Changing an antibody against a Myxococcota XRE family protein

The target was a putative transcriptional regulator of the XRE family, from Myxococcota.

Target sequence: MPSYPLVVGAIMTAIPETIDARASTATAVARMSELDIRHLPVMAGDELVGILSQRDLERARAFLDSAPGVVGPNVGDLCTRTLLTVELDAPLDAVATQMADHKLGSALVLDEGELVGIVTNVDMYRCLADLVVQLQASQS

Starting antibody Fv, numbered sequentially along each chain: VH: QVQLQESGPGLVKPSETLSLTCAVSGHSIWPFYIYGWIRQPPGRGLEWIGSIAGSGTTYTNPSLKSRATISVDTSKNQFSLKLNSVTAADTAVYYCARERAPSHYLLYWGQGTLVTVSS VL: DIQLTQSPSFLSASVGDRVTIICRASQGVDKRLAWYQQKPGKAPKLLIYAADNLHSGVPSRFSGSGSGTEFTLTISSLQPEDFATYYCQQYYRRPFTFGQGTKVEIK

The predicted pose of the binder on its target:
């Protein structure tokens, strides 16, 4: 029987790239493009402040394009501060349920205050796909 | 929380191998955590020897690359340093440390252990 | 390799003095520079990370500044417990490197 780790730490993106809360939106756009990612944890020093999505940046871009001469917001002004944080050893089914119940695209993974990972709904889809393949193989 | 403790012989003869172990407690070694070895000769500055991730990926200071081997044993929750062909110049306090995620600066330090290289 | 040079190497000061220590990097390290305090017989203790962020529990008289190749650690009013050796360290690129240290002694 294949075994699969049943905690969020086993499927998360470990040691995520982050962005400082005082960074510009241009910096955030460039970083998301370079890394091919859609979410960045936002930090003030070691403190987790929020999460920035590509959608947040797209909305900010549209507003600033319509209001020339306005000084734009920084990443800290734009980020979502209502976060789902979970511990590294949190059960995967509990985390998936919390993401679904709160309609959240990601959860941030902590180990005793250290930001060690991010798990997204894409990670959950990949995990589901892998489990279905494993289940089908074990039934042959 | 995270606690690191160096152990090993305090006296090593010239030309032999210095061998140290760092016991990690308060958390498990995951593949993504990075641990390091740093040394300090008496009355002198700090030198980074190298690092190892829980996955086994290593980085070694080029100045020591031919002599230093860093390894990890996740089943024992430990990582280790071997330094071959030691001389008196290798006499130092040896520290183990862990990098803070996700930033990578050295936050958690062991208390250090003196290793003297002498006949 | 990125070399770090601290100035001064030694410093005599009195309680209450403002102390400034400079760290120069041979190549740009952005803000990936840390400052450590070390007392005799003890492991280094983190003071500042990311050039200017004070580590939790470190007194507010400590501050850092700089980016790229020049960095400063400042102690605004030196206290008796601050007599120690201070090291800068870059974590921009491996191998990680330390400055040679600055020993702050009682005048």
């Amino acid at each position: 029987m294949p075994s699969y780790p049943l905690v969020v730490g086993a499927i998360m993106t470990a040691i995520p790239e982050t962005i400082d809360a005082r960074a510009s939106t241009a910096t955030a756009v460039a970083r998301m493009s370079e890394l091919d990612i859609r979410h960045l944890p936002v930090m003030a020093g070691d403190e987790l402040v929020g999460i920035l999505s590509q959608r947040d940046l797209e909305r900010a871009r549209a507003f600033l394009d319509s209001a020339p001469g306005v000084v734009g917001p920084n990443v800290g002004d734009l980020c979502t501060r209502t976060l789902l944080t979970v511990e590294l050893d949190a059960p995967l089914d509990a985390v998936a349920t919390q993401m679904a119940d709160h309609k959240l695209g990601s959860a941030l993974v902590l180990d005793e205050g250290e930001l060690v990972g991010i798990v997204t709904n894409v990670d959950m889809y990949r995990c589901l796909a892998d489990l279905v393949v494993q289940l089908q193989a074990s039934q042959s | 929380q995270v606690q690191l403790q160096e152990s090993g012989p305090g006296l090593v003869k010239p030309s032999e191998t210095l061998s140290l172990t760092c016991a990690v407690s308060g958390h498990s070694i995951w593949p993504f955590y990075i641990y390091g070895w740093i040394r300090q000769p008496p009355g002198r500055g700090l030198e980074w020897i190298g690092s190892i991730a829980g996955s086994g990926t290593t980085y070694t200071n080029p100045s020591l690359k031919s002599r230093a081997t860093i390894s990890v044993d996740t089943s024992k929750n430990q990582f280790s340093l071997k330094l071959n062909s030691v001389t008196a110049a290798d006499t130092a306090v040896y520290y183990c440390a862990r990098e803070r995620a996700p930033s990578h600066y050295l936050l958690y330090w062991g208390q250090g252990t003196l290793v003297t290289v002498s006949s | 390799d990125i070399q770090l040079t601290q100035s001064p190497s030694f410093l005599s000061a009195s309680v209450g003095d403002r102390v400034t220590i400079i760290c120069r990097a041979s190549q740009g390290v952005d803000k990936r520079l840390a400052w450590y305090q070390q007392k005799p017989g003890k492991a280094p203790k983190l003071l500042i990370y990311a050039a200017d962020n004070l580590h939790s529990g470190v007194p507010s008289r400590f501050s850092g500044s700089g980016s790229g190749t020049e960095f400063t650690l400042t102690i605004s009013s030196l206290q008796p417990e601050d007599f120690a050796t201070y090291y800068c360290q870059q974590y921009y690129r491996r191998p990680f490197t330390f400055g040679q240290g600055t020993k702050v002694e009682i005048k």

All the structures and shifts in binding that follow were predicted by computation, and none was checked by experiment.

The first mutant had arginine in place of heavy-chain His104, in CDR-H3, and the predicted result was no change in binding. Histidine had only grazed the target's Ile15, and arginine only grazed neighboring Pro16. Neither side chain seemed to contribute much, so the starting design remained the baseline.

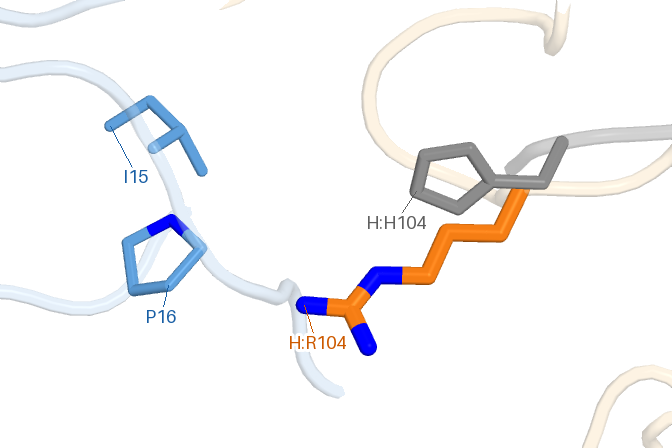
Arginine (orange) in place of heavy-chain His104 (gray), with the target's Ile15 and Pro16 (blue). In every panel, a dashed line is a polar contact in that particular model; a bond that most other predictions lack is treated as absent in the text.

In the same loop, methionine in place of heavy-chain Arg100 produced a large loss in predicted binding. Arginine had formed a salt bridge with the target's Asp46, packed against Asp46 and Glu114, and hydrogen-bonded to the backbone of Gly113. The mutant could not be placed reliably on the target. Methionine is long but uncharged, which probably made it a poor partner for this acidic patch.

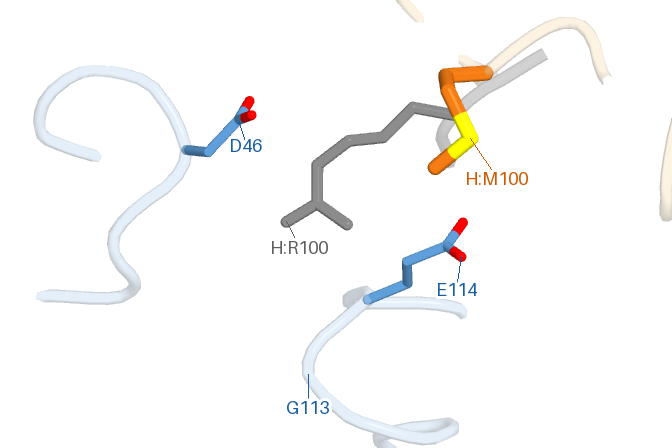
Methionine in place of heavy-chain Arg100, laid onto the earlier pose, with the target's Asp46, Gly113 and Glu114.

According to the modelling, histidine in place of light-chain Lys31, in CDR-L1, left binding essentially unaffected. Lysine had no consistent partner, whereas histidine lay against the target's Asp20 and Arg22. Elsewhere, contacts came and went, with light-chain Tyr49 losing its hydrogen bond to the backbone of the target's Asp46. The gains and losses may have cancelled, and the baseline kept lysine.

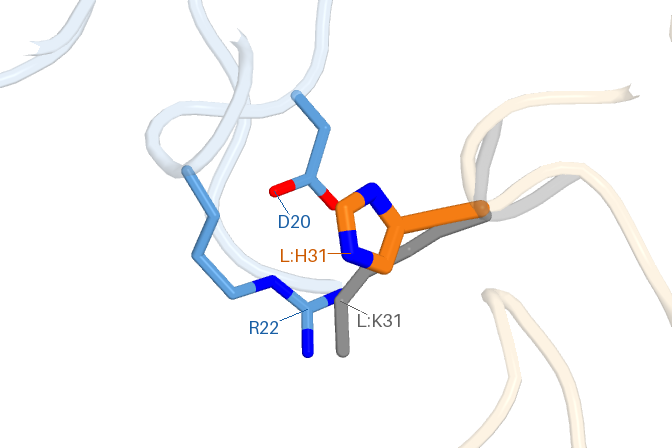
Histidine in place of light-chain Lys31, with the old binder laid onto the new pose beside the target's Asp20 and Arg22.

The mutant with tryptophan in place of heavy-chain Phe32, in CDR-H1, was predicted to bind far worse. Phenylalanine had sat in a hydrophobic patch formed by the target's Met12, Ala14, Ile15, Leu88 and Val116. Tryptophan kept Met12, Leu88 and Val116 but lost the others, and heavy-chain Trp30 came away from the target's Gly9. Perhaps the larger ring could not settle into the same space.

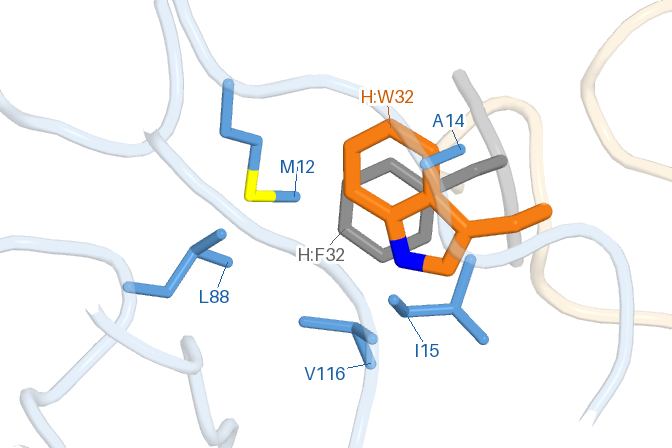
Tryptophan in place of heavy-chain Phe32, with the target's Met12, Ala14, Ile15, Leu88 and Val116.

Leucine in place of the same heavy-chain Phe32 showed sharply reduced binding in the prediction. No dependable pose emerged, so we could not follow its contacts. With both a larger ring and a smaller, branched side chain faring badly, the patch appeared to need the size and flat shape of phenylalanine as well as its hydrophobicity.

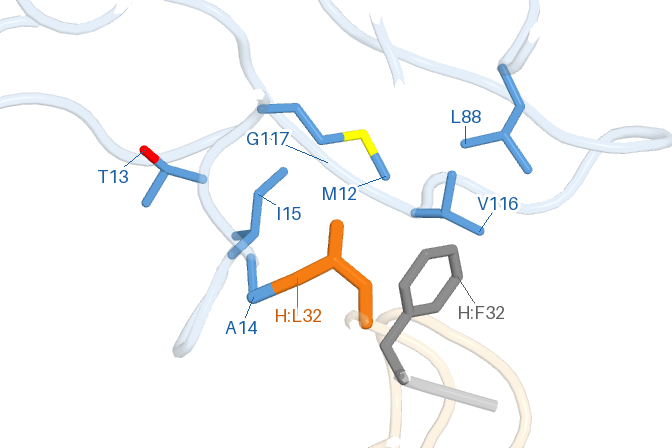
Leucine in place of heavy-chain Phe32, with target residues including Met12, Ile15, Leu88 and Val116.

When arginine went in place of heavy-chain Trp30, also in CDR-H1, predicted affinity rose. Tryptophan had rested on the target's Gly9 and Leu88, while arginine merely brushed Leu88, so the local contacts did not explain the gain. Nearby, heavy-chain Phe32 left the target's Ala14 and Ile15, heavy-chain Ile34 reached Ile15, and heavy-chain Tyr33 added a hydrogen bond to the backbone of the target's Asp111. Removing the bulky ring may have let the loop reseat itself. This mutant became the baseline.

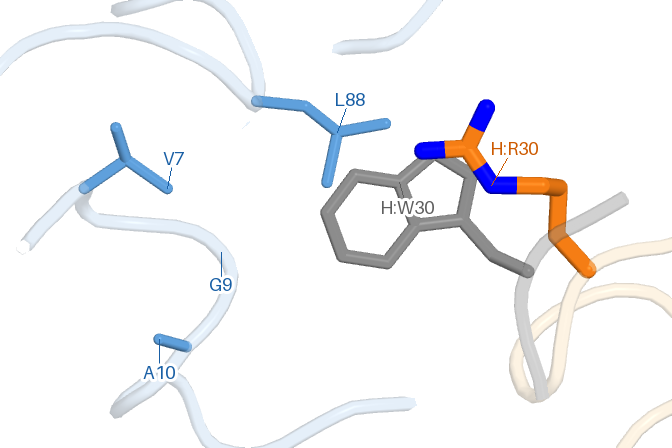
Arginine in place of heavy-chain Trp30, with the target's Val7, Gly9, Ala10 and Leu88.

With lysine in place of heavy-chain Arg100, the expected result was no change in binding. Lysine preserved the salt bridge to the target's Asp46 and the packing on Glu114, giving up the hydrogen bond to Gly113. Set beside methionine, it suggested that positive charge was what mattered here. The baseline retained arginine.

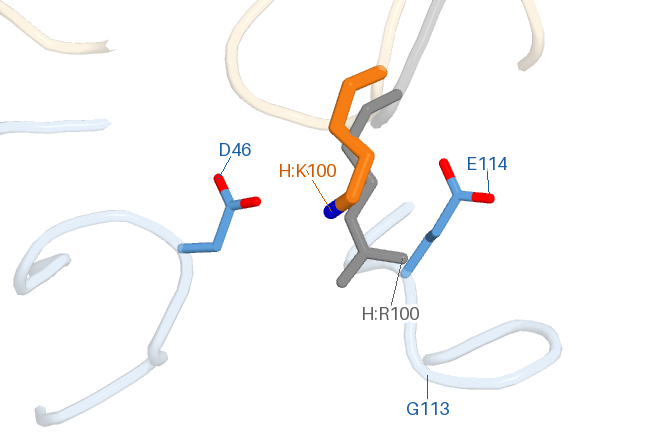
Lysine in place of heavy-chain Arg100, with the target's Asp46, Gly113 and Glu114.

Introduced into the baseline, glycine in place of heavy-chain Arg98, in CDR-H3, caused a large loss in computed binding. Arginine had made a salt bridge with the target's Glu114, and the mutant had no trustworthy pose. The missing charge was a likely cause, although glycine could also have made the loop too flexible.

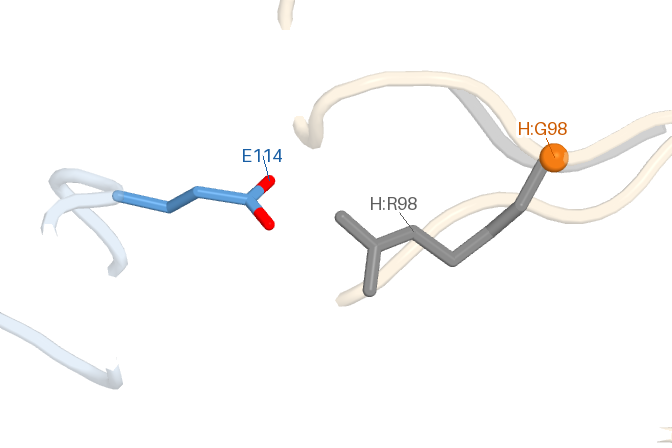
Glycine in place of heavy-chain Arg98, laid onto the earlier pose, with the target's Glu114.

In the model, tyrosine in place of light-chain Asn53, in CDR-L2, increased binding. Asparagine had hardly reached the target's Gly45. Tyrosine packed against Asp20, Arg22, Ala44 and Gly45, and hydrogen-bonded to Asp20, Arg22 and the Gly45 backbone. A broad ring with a polar tip seemed well suited to this mix of small and charged residues. The change joined heavy-chain Arg30 in the baseline.

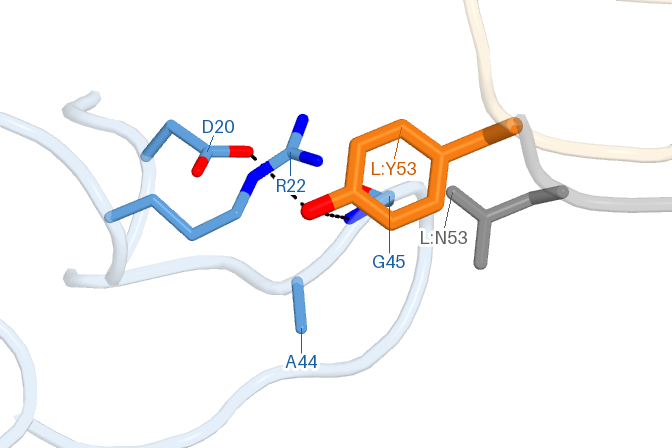
Tyrosine in place of light-chain Asn53, with the target's Asp20, Arg22, Ala44 and Gly45.

The mutant carrying leucine in place of light-chain Arg93, in CDR-L3, neither gained nor lost predicted binding. Neither residue made lasting contact with the target, which presumably explained why removing a charge mattered so little. The baseline stayed as it was.

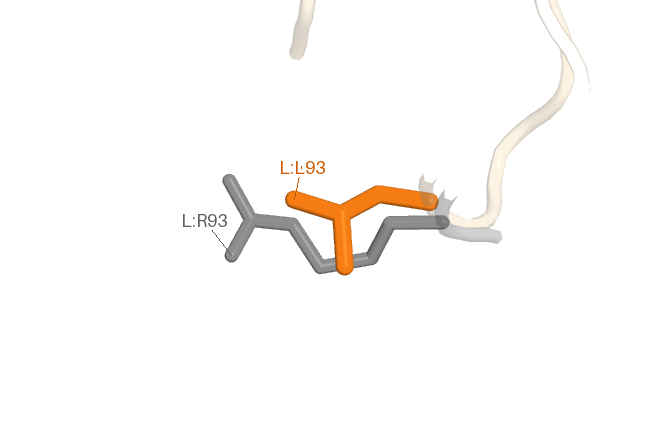
Leucine in place of light-chain Arg93, with no target residue near enough to be drawn.

Histidine in place of light-chain Lys31, tried again on the current baseline, showed improved binding in the prediction. In this background, lysine sat close to the target's Arg22, positive beside positive. Histidine, which is mostly neutral, packed on Asp20 and Arg22. Relief of that repulsion could explain why the change helped now but had not earlier, when lysine had no steady partner. Histidine was carried forward with heavy-chain Arg30 and light-chain Tyr53.

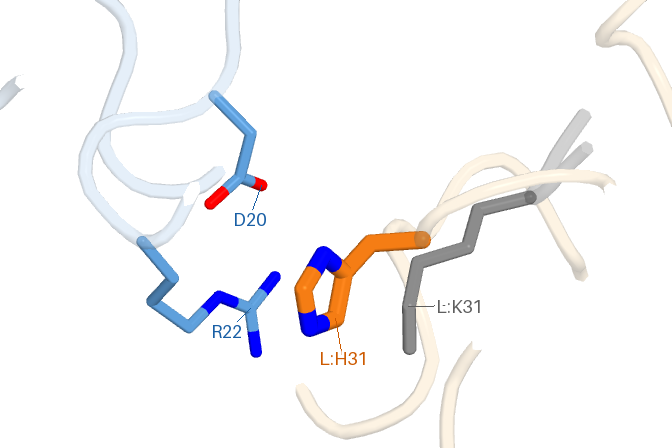
Histidine in place of light-chain Lys31, with the target's Asp20 and Arg22.

When arginine went in place of light-chain Tyr53, predicted affinity fell. In this baseline, tyrosine packed on the target's Ala44 and Gly45. Arginine kept only Gly45 and brought its charge close to the target's Arg22, while heavy-chain Ser103 lost a hydrogen bond to the target's Asp46. Repulsion and poorer packing probably both contributed, and tyrosine stayed.

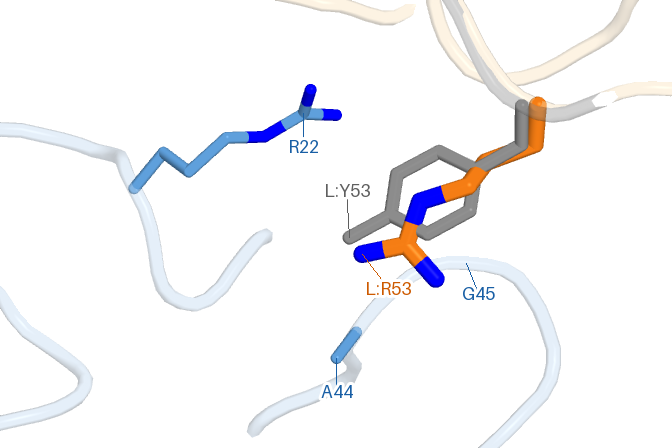
Arginine in place of light-chain Tyr53, with the target's Arg22, Ala44 and Gly45.

Putting tyrosine in place of light-chain His31 resulted in about the same computed binding. Tyrosine lay against the target's Asp20 and Arg22 just as histidine had. Either ring apparently served, with nothing gained from the extra size, so histidine remained.

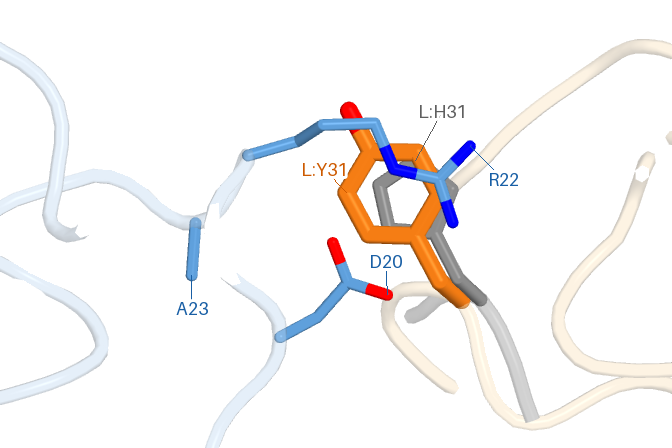
Tyrosine in place of light-chain His31, with the target's Asp20, Arg22 and Ala23.

Tyrosine in place of heavy-chain Ala101, in CDR-H3, produced a steep loss in predicted binding. The backbone hydrogen bond to the target's Glu114 survived, and the ring added packing on Ile15 and Glu114. However, heavy-chain Tyr33 lost the target's Val116, and heavy-chain Ile34 lost Ile15. The contacts alone hardly accounted for so large a drop, but the ring may have crowded its neighbors in CDR-H1.

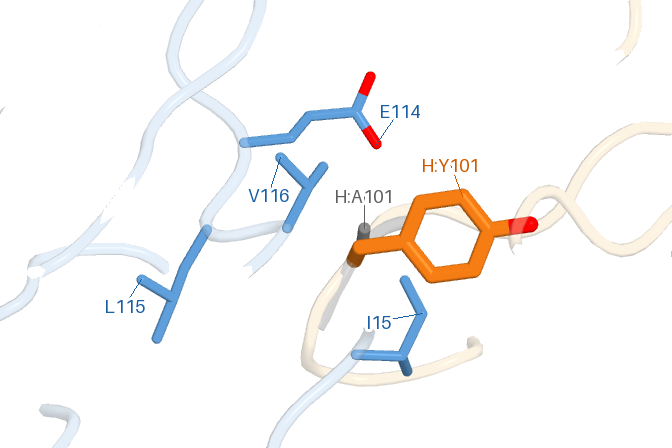
Tyrosine in place of heavy-chain Ala101, with the target's Ile15, Glu114, Leu115 and Val116.

By the model's account, arginine in place of heavy-chain Tyr33, in CDR-H1, decreased binding. Tyrosine had hydrogen-bonded to both the side chain and backbone of the target's Asp111 and packed on Glu114 and Val116. Arginine traded all that for a salt bridge with Glu112. Even with heavy-chain Arg30 now pairing with the target's Asp111, charge attraction seemed unable to replace the fit of the ring.

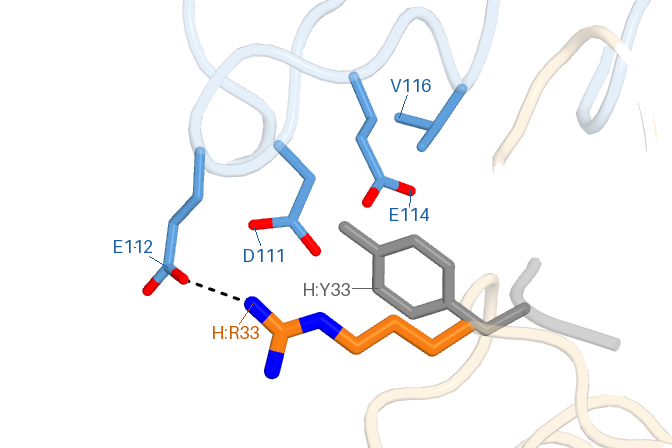
Arginine in place of heavy-chain Tyr33, with the target's Asp111, Glu112, Glu114 and Val116.

The mutant with leucine in place of light-chain Ala50, in CDR-L2, was expected to bind worse. Leucine kept the backbone hydrogen bond to the target's Arg22 and added contact with Gly45, but light-chain His31 came off the target's Asp20. The extra bulk may have disturbed a snug arrangement, and the baseline kept alanine.

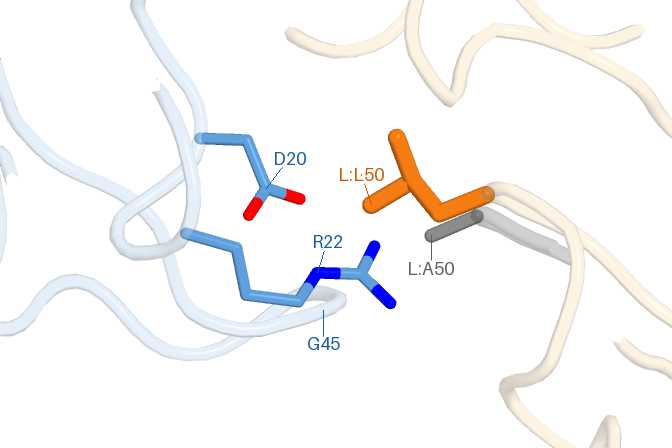
Leucine in place of light-chain Ala50, with the target's Asp20, Arg22 and Gly45.

Lysine in place of light-chain Tyr92, in CDR-L3, showed unchanged binding in the prediction. Tyrosine had only skimmed Arg31 on a helix of the target, and lysine found no regular partner. There was apparently little to lose at this edge, and the change was not kept.

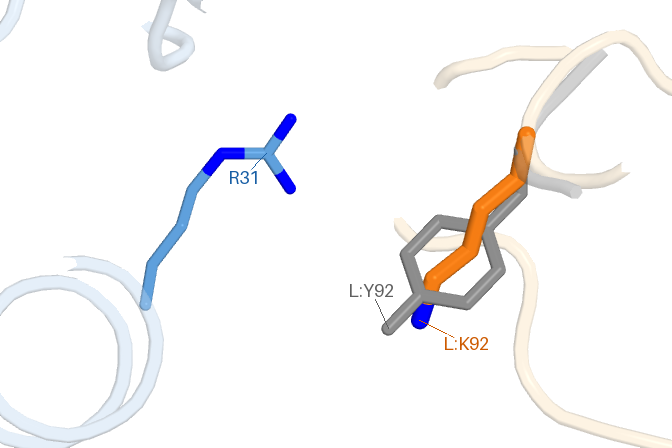
Lysine in place of light-chain Tyr92, with the target's Arg31.

The best design overall therefore carried heavy-chain Arg30, light-chain His31 and light-chain Tyr53. It was predicted to bind far better than the start, with a confidently modelled interface.

Final sequence: VH: QVQLQESGPGLVKPSETLSLTCAVSGHSIRPFYIYGWIRQPPGRGLEWIGSIAGSGTTYTNPSLKSRATISVDTSKNQFSLKLNSVTAADTAVYYCARERAPSHYLLYWGQGTLVTVSS VL: DIQLTQSPSFLSASVGDRVTIICRASQGVDHRLAWYQQKPGKAPKLLIYAADYLHSGVPSRFSGSGSGTEFTLTISSLQPEDFATYYCQQYYRRPFTFGQGTKVEIK

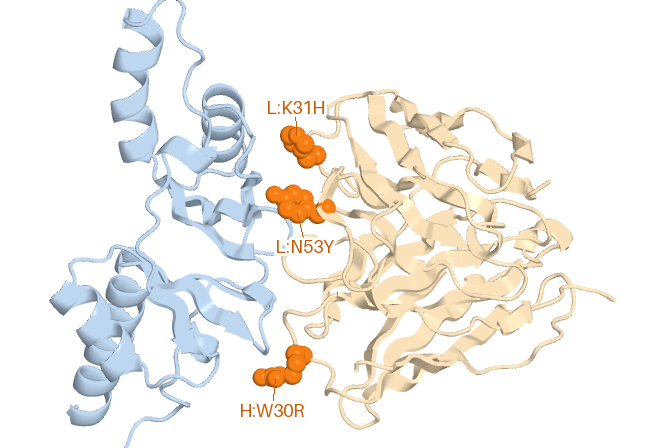
The final complex, with the target in pale blue, the binder in pale orange and the changed side chains as orange spheres.

So what did this target want? The predictions favored positive charge facing its Asp46 and Glu114, supplied by arginine at heavy-chain position 98 and arginine or lysine at 100. They favored heavy-chain Phe32 on the target's hydrophobic Met12, Leu88 and Val116, with heavy-chain Tyr33 beside it for packing and hydrogen bonds to the target's Asp111. At heavy-chain position 30, arginine was preferred to tryptophan, though the reason was uncertain.

Around the target's Asp20, Arg22, Ala44 and Gly45, the predictions favored uncharged, polar rings: tyrosine at light-chain position 53 and, with that in place, histidine or tyrosine at 31. Heavy-chain position 104 and light-chain positions 92 and 93 were indifferent to the changes tried. The things to avoid were positive charge beside the target's Arg22, loss of charge against its acidic patch, a larger or smaller substitute for heavy-chain Phe32, and extra bulk at heavy-chain Ala101 or light-chain Ala50, where small residues already bonded to the target through their backbones.